Substitutions in a minibinder against a bacterial response regulator

The target was a bacterial two-component system response regulator, possibly a single domain of it.

Target sequence: MKKILVADDEANIRLLLEEVLGEEGYQVTTVATGREALRRILKEQFDLLIFDIKMPEMNGLEVVEKIRELKKTTPVIICSAYKHLQDDYVVGTSDIAAYITKPVNLAELREKVKTVLDGGNPA

Starting minibinder sequence: SVEVTDPRVREALRELREAAENGGRGFPQAKVDAYVVMQDVSPEETSVLIEAIRFYAAEIERARQ

The predicted pose of the binder on its target:
């Protein structure tokens, strides 16, 4: 069973993603802040991380930077309302497996999650 | 209990109920419509829609058994 961590400060989005991805058979954990996301990543193993960018205190890209400094290679999908994210040089260097722009297209979400989880286990 | 005031939430709930009353016909589309609404409403209203989906899905399943 694949384990997914979702970090998003919008409770309706956490509830939605938990419902949709849980229906697909994944074990979903949700957190509201980047700091709590980091705490959970250091404590547990996840197969996929799904992060919003805008979160209180520590944004999603900061969480990615910190976990990569700790040599964690867990694939990350960014799910954010920010339309120009892909053009940002910092984002391009953060080792992100995929981007989803809000509002979330659920078919796209399911496809990208499956692709990353299927391709993220070569060894 | 959450008072539902958003007309999009009310319509999504009606669509789910009507699909369940019609033996599940249209329920997949009613779920999609509800998921779209969830992204733009309060967490309380999101929970209402999730609970409705689960409730009517169970009702449809029981009616088929």
């Amino acid at each position: 069973m694949k384990k997914i961590l979702v970090a998003d400060d919008e409770a309706n989005i956490r509830l939605l993603l938990e419902e949709v991805l849980g229906e697909e058979g994944y074990q979903v954990t949700t957190v509201a802040t980047g700091r709590e996301a980091l705490r959970r990543i250091l404590k547990e193993q996840f197969d996929l991380l799904i992060f919003d960018i805008k979160m209180p205190e520590m944004n999603g890209l900061e969480v990615v930077e910190k976990i990569r400094e700790l040599k964690k290679t867990t694939p990350v999908i960014i799910c954010s309302a920010y339309k120009h994210l892909q053009d940002d040089y910092v984002v391009g260097t953060s080792d992100i497996a995929a981007y989803i722009t809000k509002p979330v297209n659920l078919a796209e979400l399911r496809e990208k999650v499956k692709t990353v989880l299927d391709g993220g286990n070569p060894a | 209990s959450v008072e539902v005031t958003d007309p999009r939430v009310r319509e999504a709930l009606r669509e789910l109920r009507e699909a369940a009353e019609n033996g599940g016909r249209g329920f997949p589309q009613a779920k999609v419509d509800a998921y779209v609404v969830m992204q733009d409403v309060s967490p309380e209203e999101t929970s209402v829609l999730i609970e409705a989906i689960r409730f009517y899905a169970a009702e449809i399943e029981r009616a088929r058994q």

Every structure and binding outcome described here was predicted by computer, and none was measured in an experiment.

We begin with the starting design as the reference, meaning the best design so far. The first trial made p.Lys31Asn in the binder's second helix, and it ranked lower. A long, positively charged side chain had become a short, neutral amide. Neither design could be placed reliably on the target, so there were no trustworthy contacts to explain the difference.

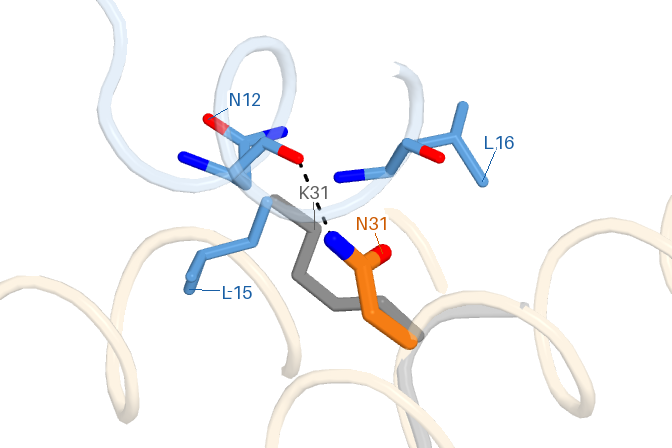
Binder p.Lys31Asn, with the old binder laid onto the new pose, showing the old side chain in gray, the new one in orange, and target Asn12, Leu15 and Leu16 in blue. These views use one predicted model apiece and draw its polar contacts as dashes; a bond that most other predictions lack is treated as absent in the text.

Further along that helix, the second trial introduced p.Gln39Asp, which was predicted to bind worse. Aspartate is shorter than glutamine and carries a negative charge, but with the binding mode still uncertain, we could not tell which property mattered.

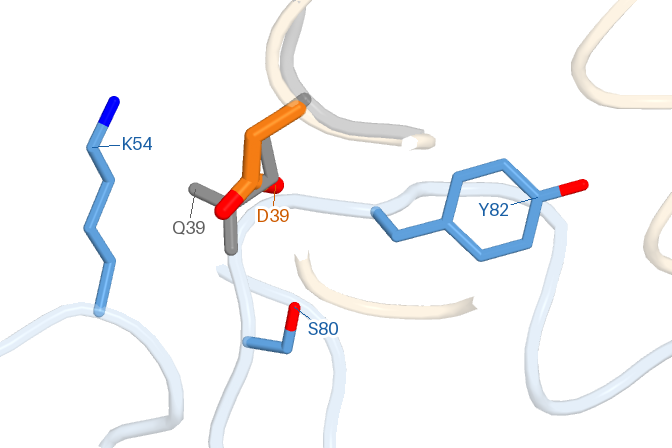
Binder p.Gln39Asp, with the old binder laid onto the new pose and target Lys54, Ser80 and Tyr82 drawn.

The third trial, p.Gln39Trp, gave a poorer predicted binder. Again the model settled on no dependable arrangement of the two proteins. A large aromatic ring, like a small acid, had fallen short of glutamine, which stayed in place.

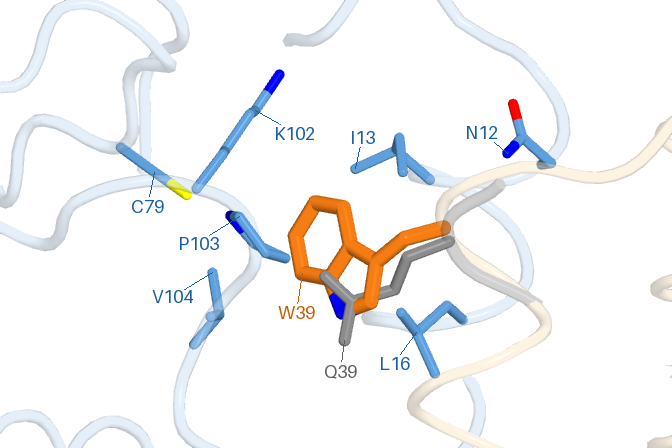
Binder p.Gln39Trp with target Asn12, Ile13, Leu16, Cys79, Lys102, Pro103 and Val104.

In the fourth trial, p.Tyr35Gly was predicted to diminish binding. It removed an aromatic side chain from the binder's second helix and left a flexible residue that tends to weaken helices. Either effect might have contributed, though the placement was too uncertain for contacts to tell us.

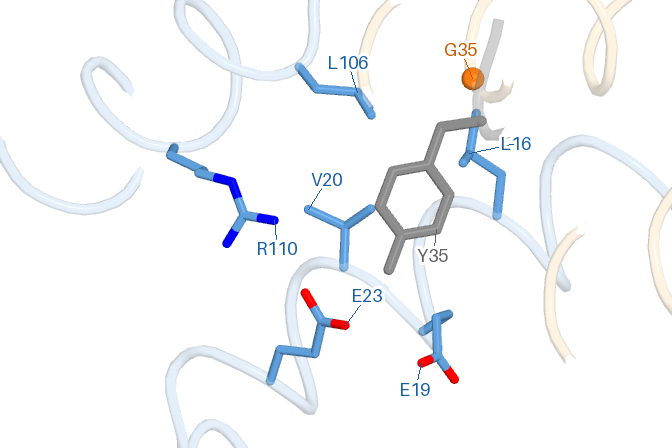
Binder p.Tyr35Gly with target Leu16, Glu19, Val20, Glu23, Leu106 and Arg110.

The fifth trial made p.Val41Ala, in the loop between the binder's second and third helices, and this variant was predicted to bind better. The binder now had a well-defined position on the target, with the backbone of its Ala41 hydrogen bonded to target Asn12. Because that bond used the main chain, the side chain probably acted indirectly: a small methyl group may have let the loop adopt a shape that branched valine hindered. This design became the reference.

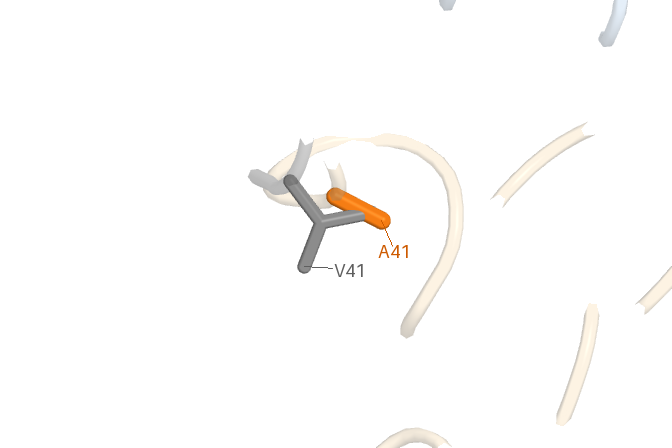
Binder p.Val41Ala, with no target residue near enough to be drawn.

For the sixth trial, p.Pro43Thr/p.Thr46Trp altered the beginning of the binder's third helix, and the design ranked far lower. In the reference, binder Pro43 rested against target Ala11, and binder Thr46 against target Asn12 and Leu15. The variant lost its defined position. Tryptophan may have been too bulky for the space threonine occupied, but the two substitutions were not tested separately.

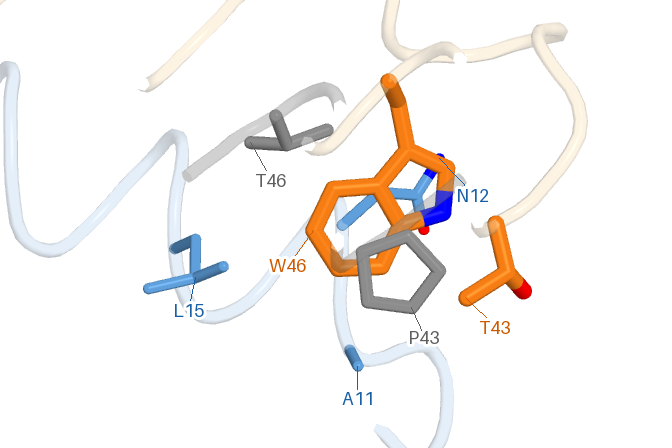
Binder p.Pro43Thr/p.Thr46Trp with target Ala11, Asn12 and Leu15.

The seventh trial, p.Gln39Lys, was predicted to destabilize the complex greatly. In the reference, binder Gln39 nestled between Ile13 and Leu16 on a target helix and Pro103 and Val104 on a target loop. It also made a backbone hydrogen bond to target Asn12 and a hydrogen bond to the main chain of target Val104. With lysine, no reliable complex emerged. The site seemed to suit a neutral amide that could satisfy a backbone group in largely nonpolar surroundings, which would also fit the earlier results with charged aspartate and bulky tryptophan.

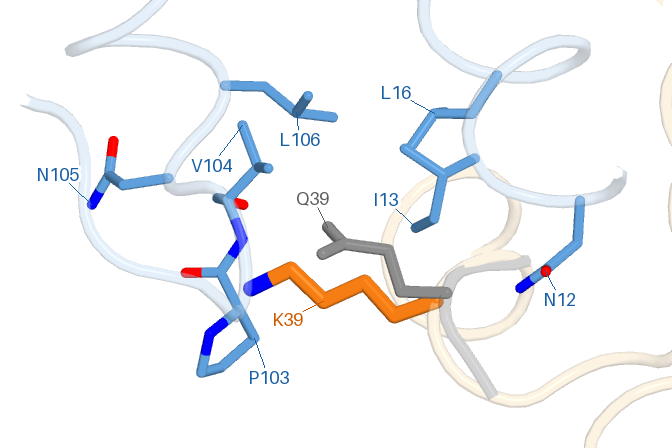
Binder p.Gln39Lys laid onto the earlier design's pose, with target Asn12, Ile13, Leu16, Pro103, Val104, Asn105 and Leu106.

With p.Tyr35Arg, the eighth trial produced a much poorer predicted binder. Binder Tyr35 had lain against target Leu16, Glu19, Val20 and Leu106 while hydrogen bonding to target Glu23. Arginine might look attractive beside those glutamates, yet the variant could not be placed with any certainty. A positive charge apparently could not make up for a ring that covered the hydrophobic residues.

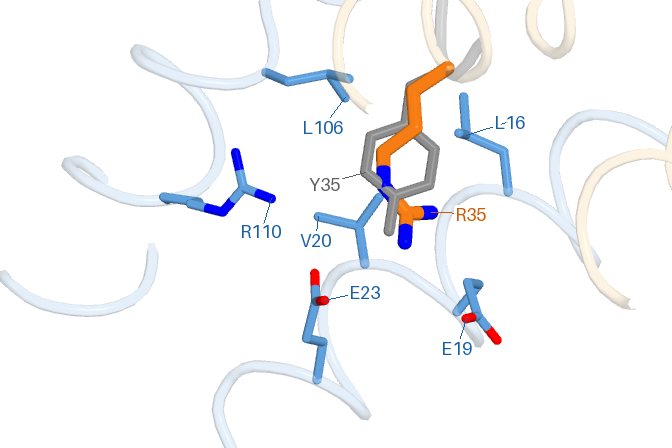
Binder p.Tyr35Arg laid onto the earlier design's pose, with target Leu16, Glu19, Val20, Glu23, Leu106 and Arg110.

The ninth trial combined p.Pro43Ala/p.Ser47Arg in the third helix, and the result was predicted to bind far better. Where binder Pro43 had rested on target Ala11, alanine only grazed Ala11 and Leu15. Meanwhile, binder Ser47 had scarcely reached target Leu15, whereas arginine lay against it. Arginine's long side chain can cover a hydrophobic neighbour while leaving its charge in water, which offered one plausible explanation. Removing proline could also have adjusted the start of the helix, so the credit belonged to the pair. Both joined Ala41 in the reference.

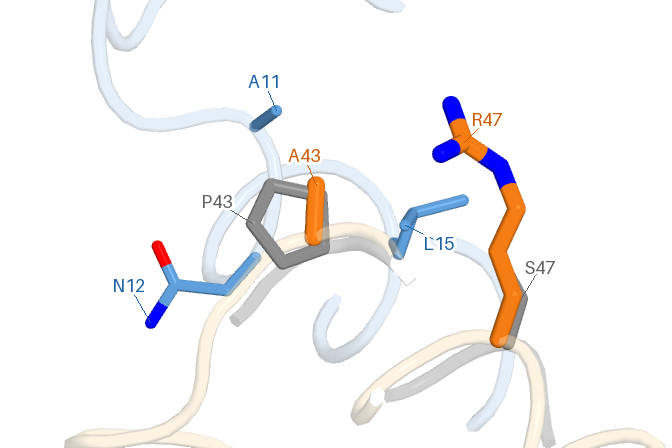
Binder p.Pro43Ala/p.Ser47Arg with target Ala11, Asn12 and Leu15.

In the tenth trial, p.Arg47Tyr/p.Arg54Pro was predicted to diminish binding sharply. The reference had used binder Arg47 to cover target Leu15 and binder Arg54 to form a salt bridge with target Glu19, while the variant had no clear binding mode. Proline removed a positive charge and, lacking a backbone amide hydrogen, may have disrupted the third helix. The tyrosine's own effect could not be separated out.

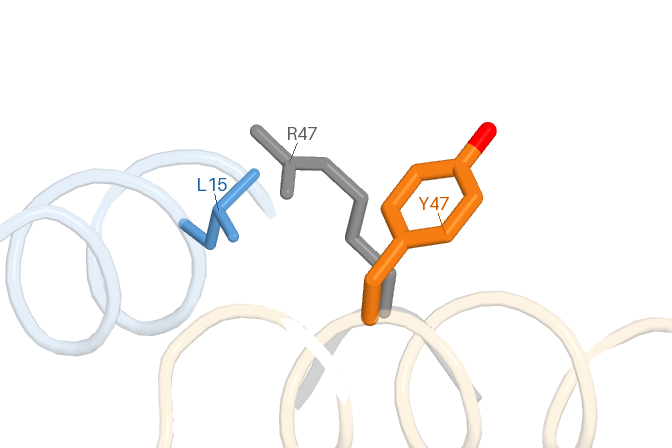
Binder p.Arg47Tyr laid onto the earlier design's pose, with target Leu15.

The eleventh trial placed p.Ala58Asp later in the third helix, and the ranking was essentially unchanged. Neither alanine nor aspartate kept up a contact with the target, which probably explained why the added charge mattered so little. The reference retained Ala58.

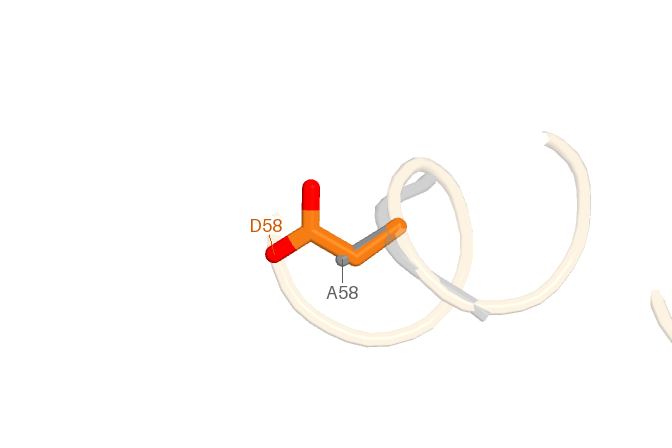
Binder p.Ala58Asp, with no target residue near enough to be drawn.

Back in the second helix, the twelfth trial made p.Tyr35Ile, which ranked far lower. In the current reference, binder Tyr35 covered target Leu16, Val20 and Leu106 and hydrogen bonded to target Glu23. Isoleucine left the binder without a dependable position. Hydrophobicity alone therefore seemed insufficient, since this shorter, branched side chain offered neither the flat ring nor the hydroxyl.

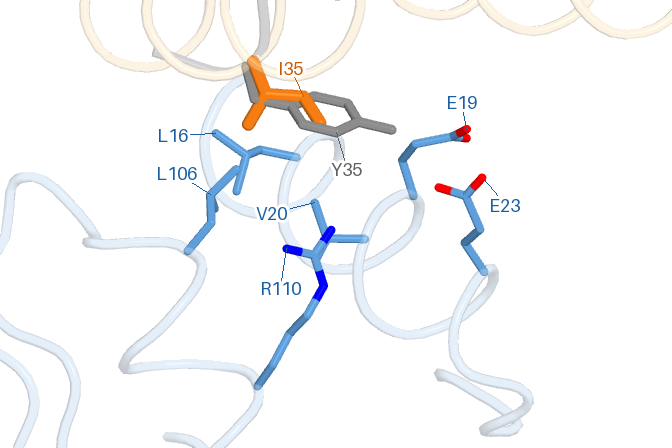
Binder p.Tyr35Ile with target Leu16, Glu19, Val20, Glu23, Leu106 and Arg110.

The thirteenth trial, p.Met38Tyr/p.Thr46Gln, was predicted to bind much worse. Binder Met38, in the second helix, had made a backbone hydrogen bond to target Asn12, and binder Thr46, in the third, had sat against target Asn12 and Leu15. After the change, the arrangement of the complex was uncertain. Larger side chains may have crowded the area around Asn12, as was suspected for tryptophan at binder position 46, but either substitution could have been responsible.

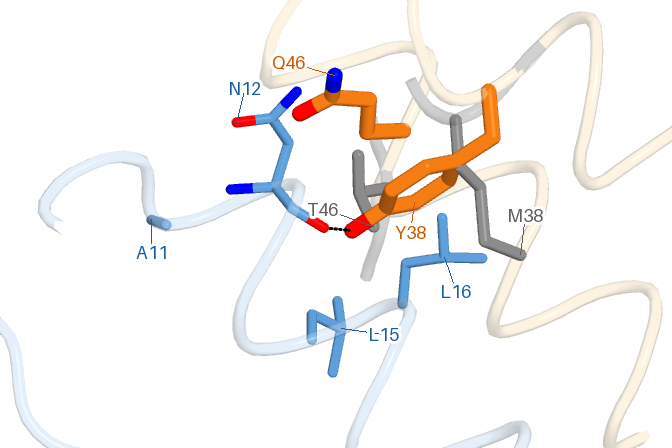
Binder p.Met38Tyr/p.Thr46Gln with target Ala11, Asn12, Leu15 and Leu16.

Next came p.Ser42Val/p.Ile50Lys, the fourteenth trial, which was predicted to destabilize the complex severely. Binder Ser42, in the loop, had only brushed target Asn12, while binder Ile50, in the third helix, had pressed against target Leu15 and Glu19. The variant yielded no trustworthy contacts. Lysine could in principle have paired with Glu19, but might have covered Leu15 poorly, and valine might have restricted the loop. The trial could not distinguish these possibilities.

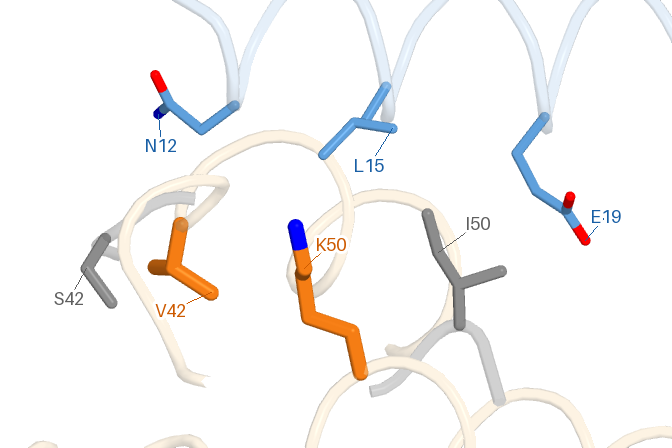
Binder p.Ser42Val/p.Ile50Lys laid onto the earlier design's pose, with target Asn12, Leu15 and Glu19.

The fifteenth trial introduced p.Lys31Met/p.Gln39Leu into the second helix and gave a far poorer predicted binder. In the reference, binder Lys31 formed a salt bridge with target Glu23, and binder Gln39 hydrogen bonded to the backbone of target Val104. The replacements were roughly similar in size, but their nonpolar side chains could make neither interaction, and the binder's placement became unreliable. Both losses may have counted, since single substitutions at each position had already ranked lower.

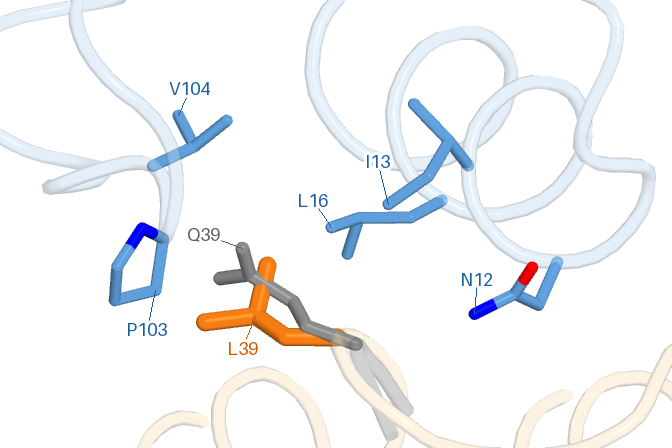
Binder p.Gln39Leu laid onto the earlier design's pose, with target Asn12, Ile13, Leu16, Pro103 and Val104.

In the sixteenth trial, p.Tyr35Trp ranked far lower than the reference. Here the complex remained well defined, and tryptophan touched target Glu19, Glu23 and Arg110 as well as the Leu16, Val20 and Leu106 that tyrosine had covered. However, the hydrogen bond to Glu23 disappeared, and binder Ile50 lost its contact with target Glu19. The larger ring may have nudged the neighbouring helix out of place. Together with glycine, arginine and isoleucine, it suggested that this site favored tyrosine's particular combination of shape and hydroxyl.

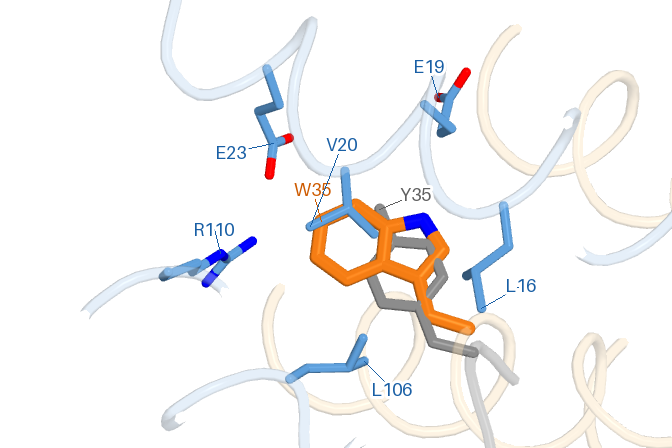
Binder p.Tyr35Trp with target Leu16, Glu19, Val20, Glu23, Leu106 and Arg110.

The seventeenth trial made p.Val32Glu in the second helix, and it was predicted to boost binding. Valine had had no lasting contact with the target, whereas glutamate formed a salt bridge with target Arg110. The longer, acidic side chain seemed to extend the interface by reaching a positive charge at its edge. This substitution was kept.

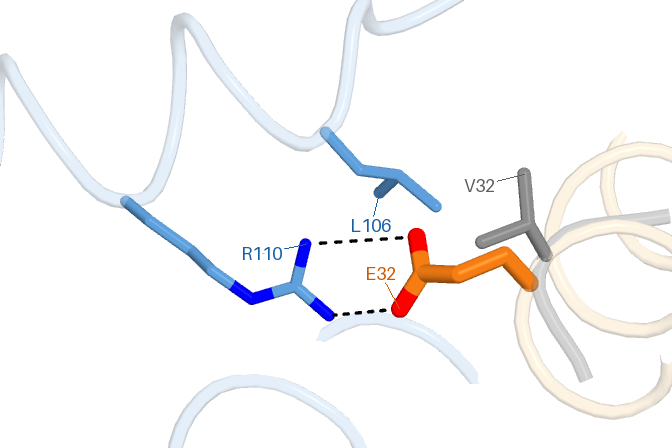
Binder p.Val32Glu with target Leu106 and Arg110.

That brought us to the best design of the series, which carried p.Val32Glu/p.Val41Ala/p.Pro43Ala/p.Ser47Arg. It was predicted to bind far better than the starting design, and its interface was modelled with confidence.

Final minibinder sequence: SVEVTDPRVREALRELREAAENGGRGFPQAKEDAYVVMQDASAEETRVLIEAIRFYAAEIERARQ

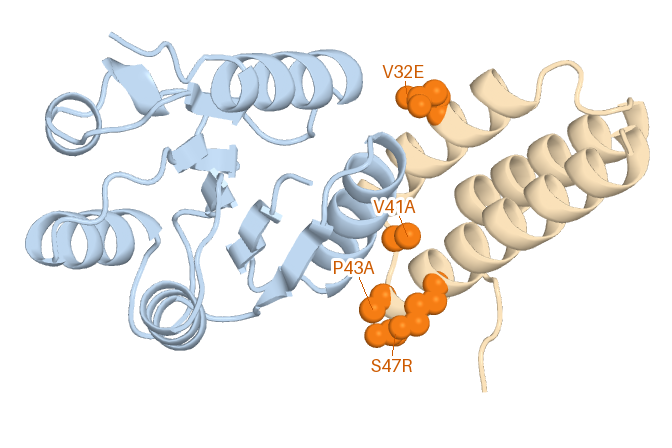
The whole final complex, with the target in pale blue, the binder in pale orange, and the side chains that differ from the start as orange spheres.

So what did this target want from a binder? At the centre, the predictions favored tyrosine at binder position 35 and glutamine at 39, each combining close packing with hydrogen bonding. The tyrosine covered target Leu16, Glu19, Val20 and Leu106 and bonded to Glu23. The glutamine fitted among target Ile13, Leu16, Pro103 and Val104 and bonded to the Val104 backbone. Nearby, target Asn12 made backbone hydrogen bonds with binder Met38, Gln39 and Ala41, and the small alanine was favored over valine in that loop.

Along the binder's third helix, the favored design covered target Leu15 with a compact Thr46, a long Arg47 and a hydrophobic Ile50, although the gain with Arg47 was seen only together with Ala43. Around these contacts, the predictions favored complementary charges: binder Lys31 with target Glu23, binder Glu32 with target Arg110, and binder Arg54 with target Glu19.

The predictions argued most clearly against replacing binder Tyr35 or Gln39, even with a residue that touched more of the target. Less directly, because the evidence came from paired substitutions, they discouraged extra bulk at binder positions 38 and 46, a charge at 50 and a proline at 54. They favored preserving the central packing and hydrogen bonds while matching the charges at the rim.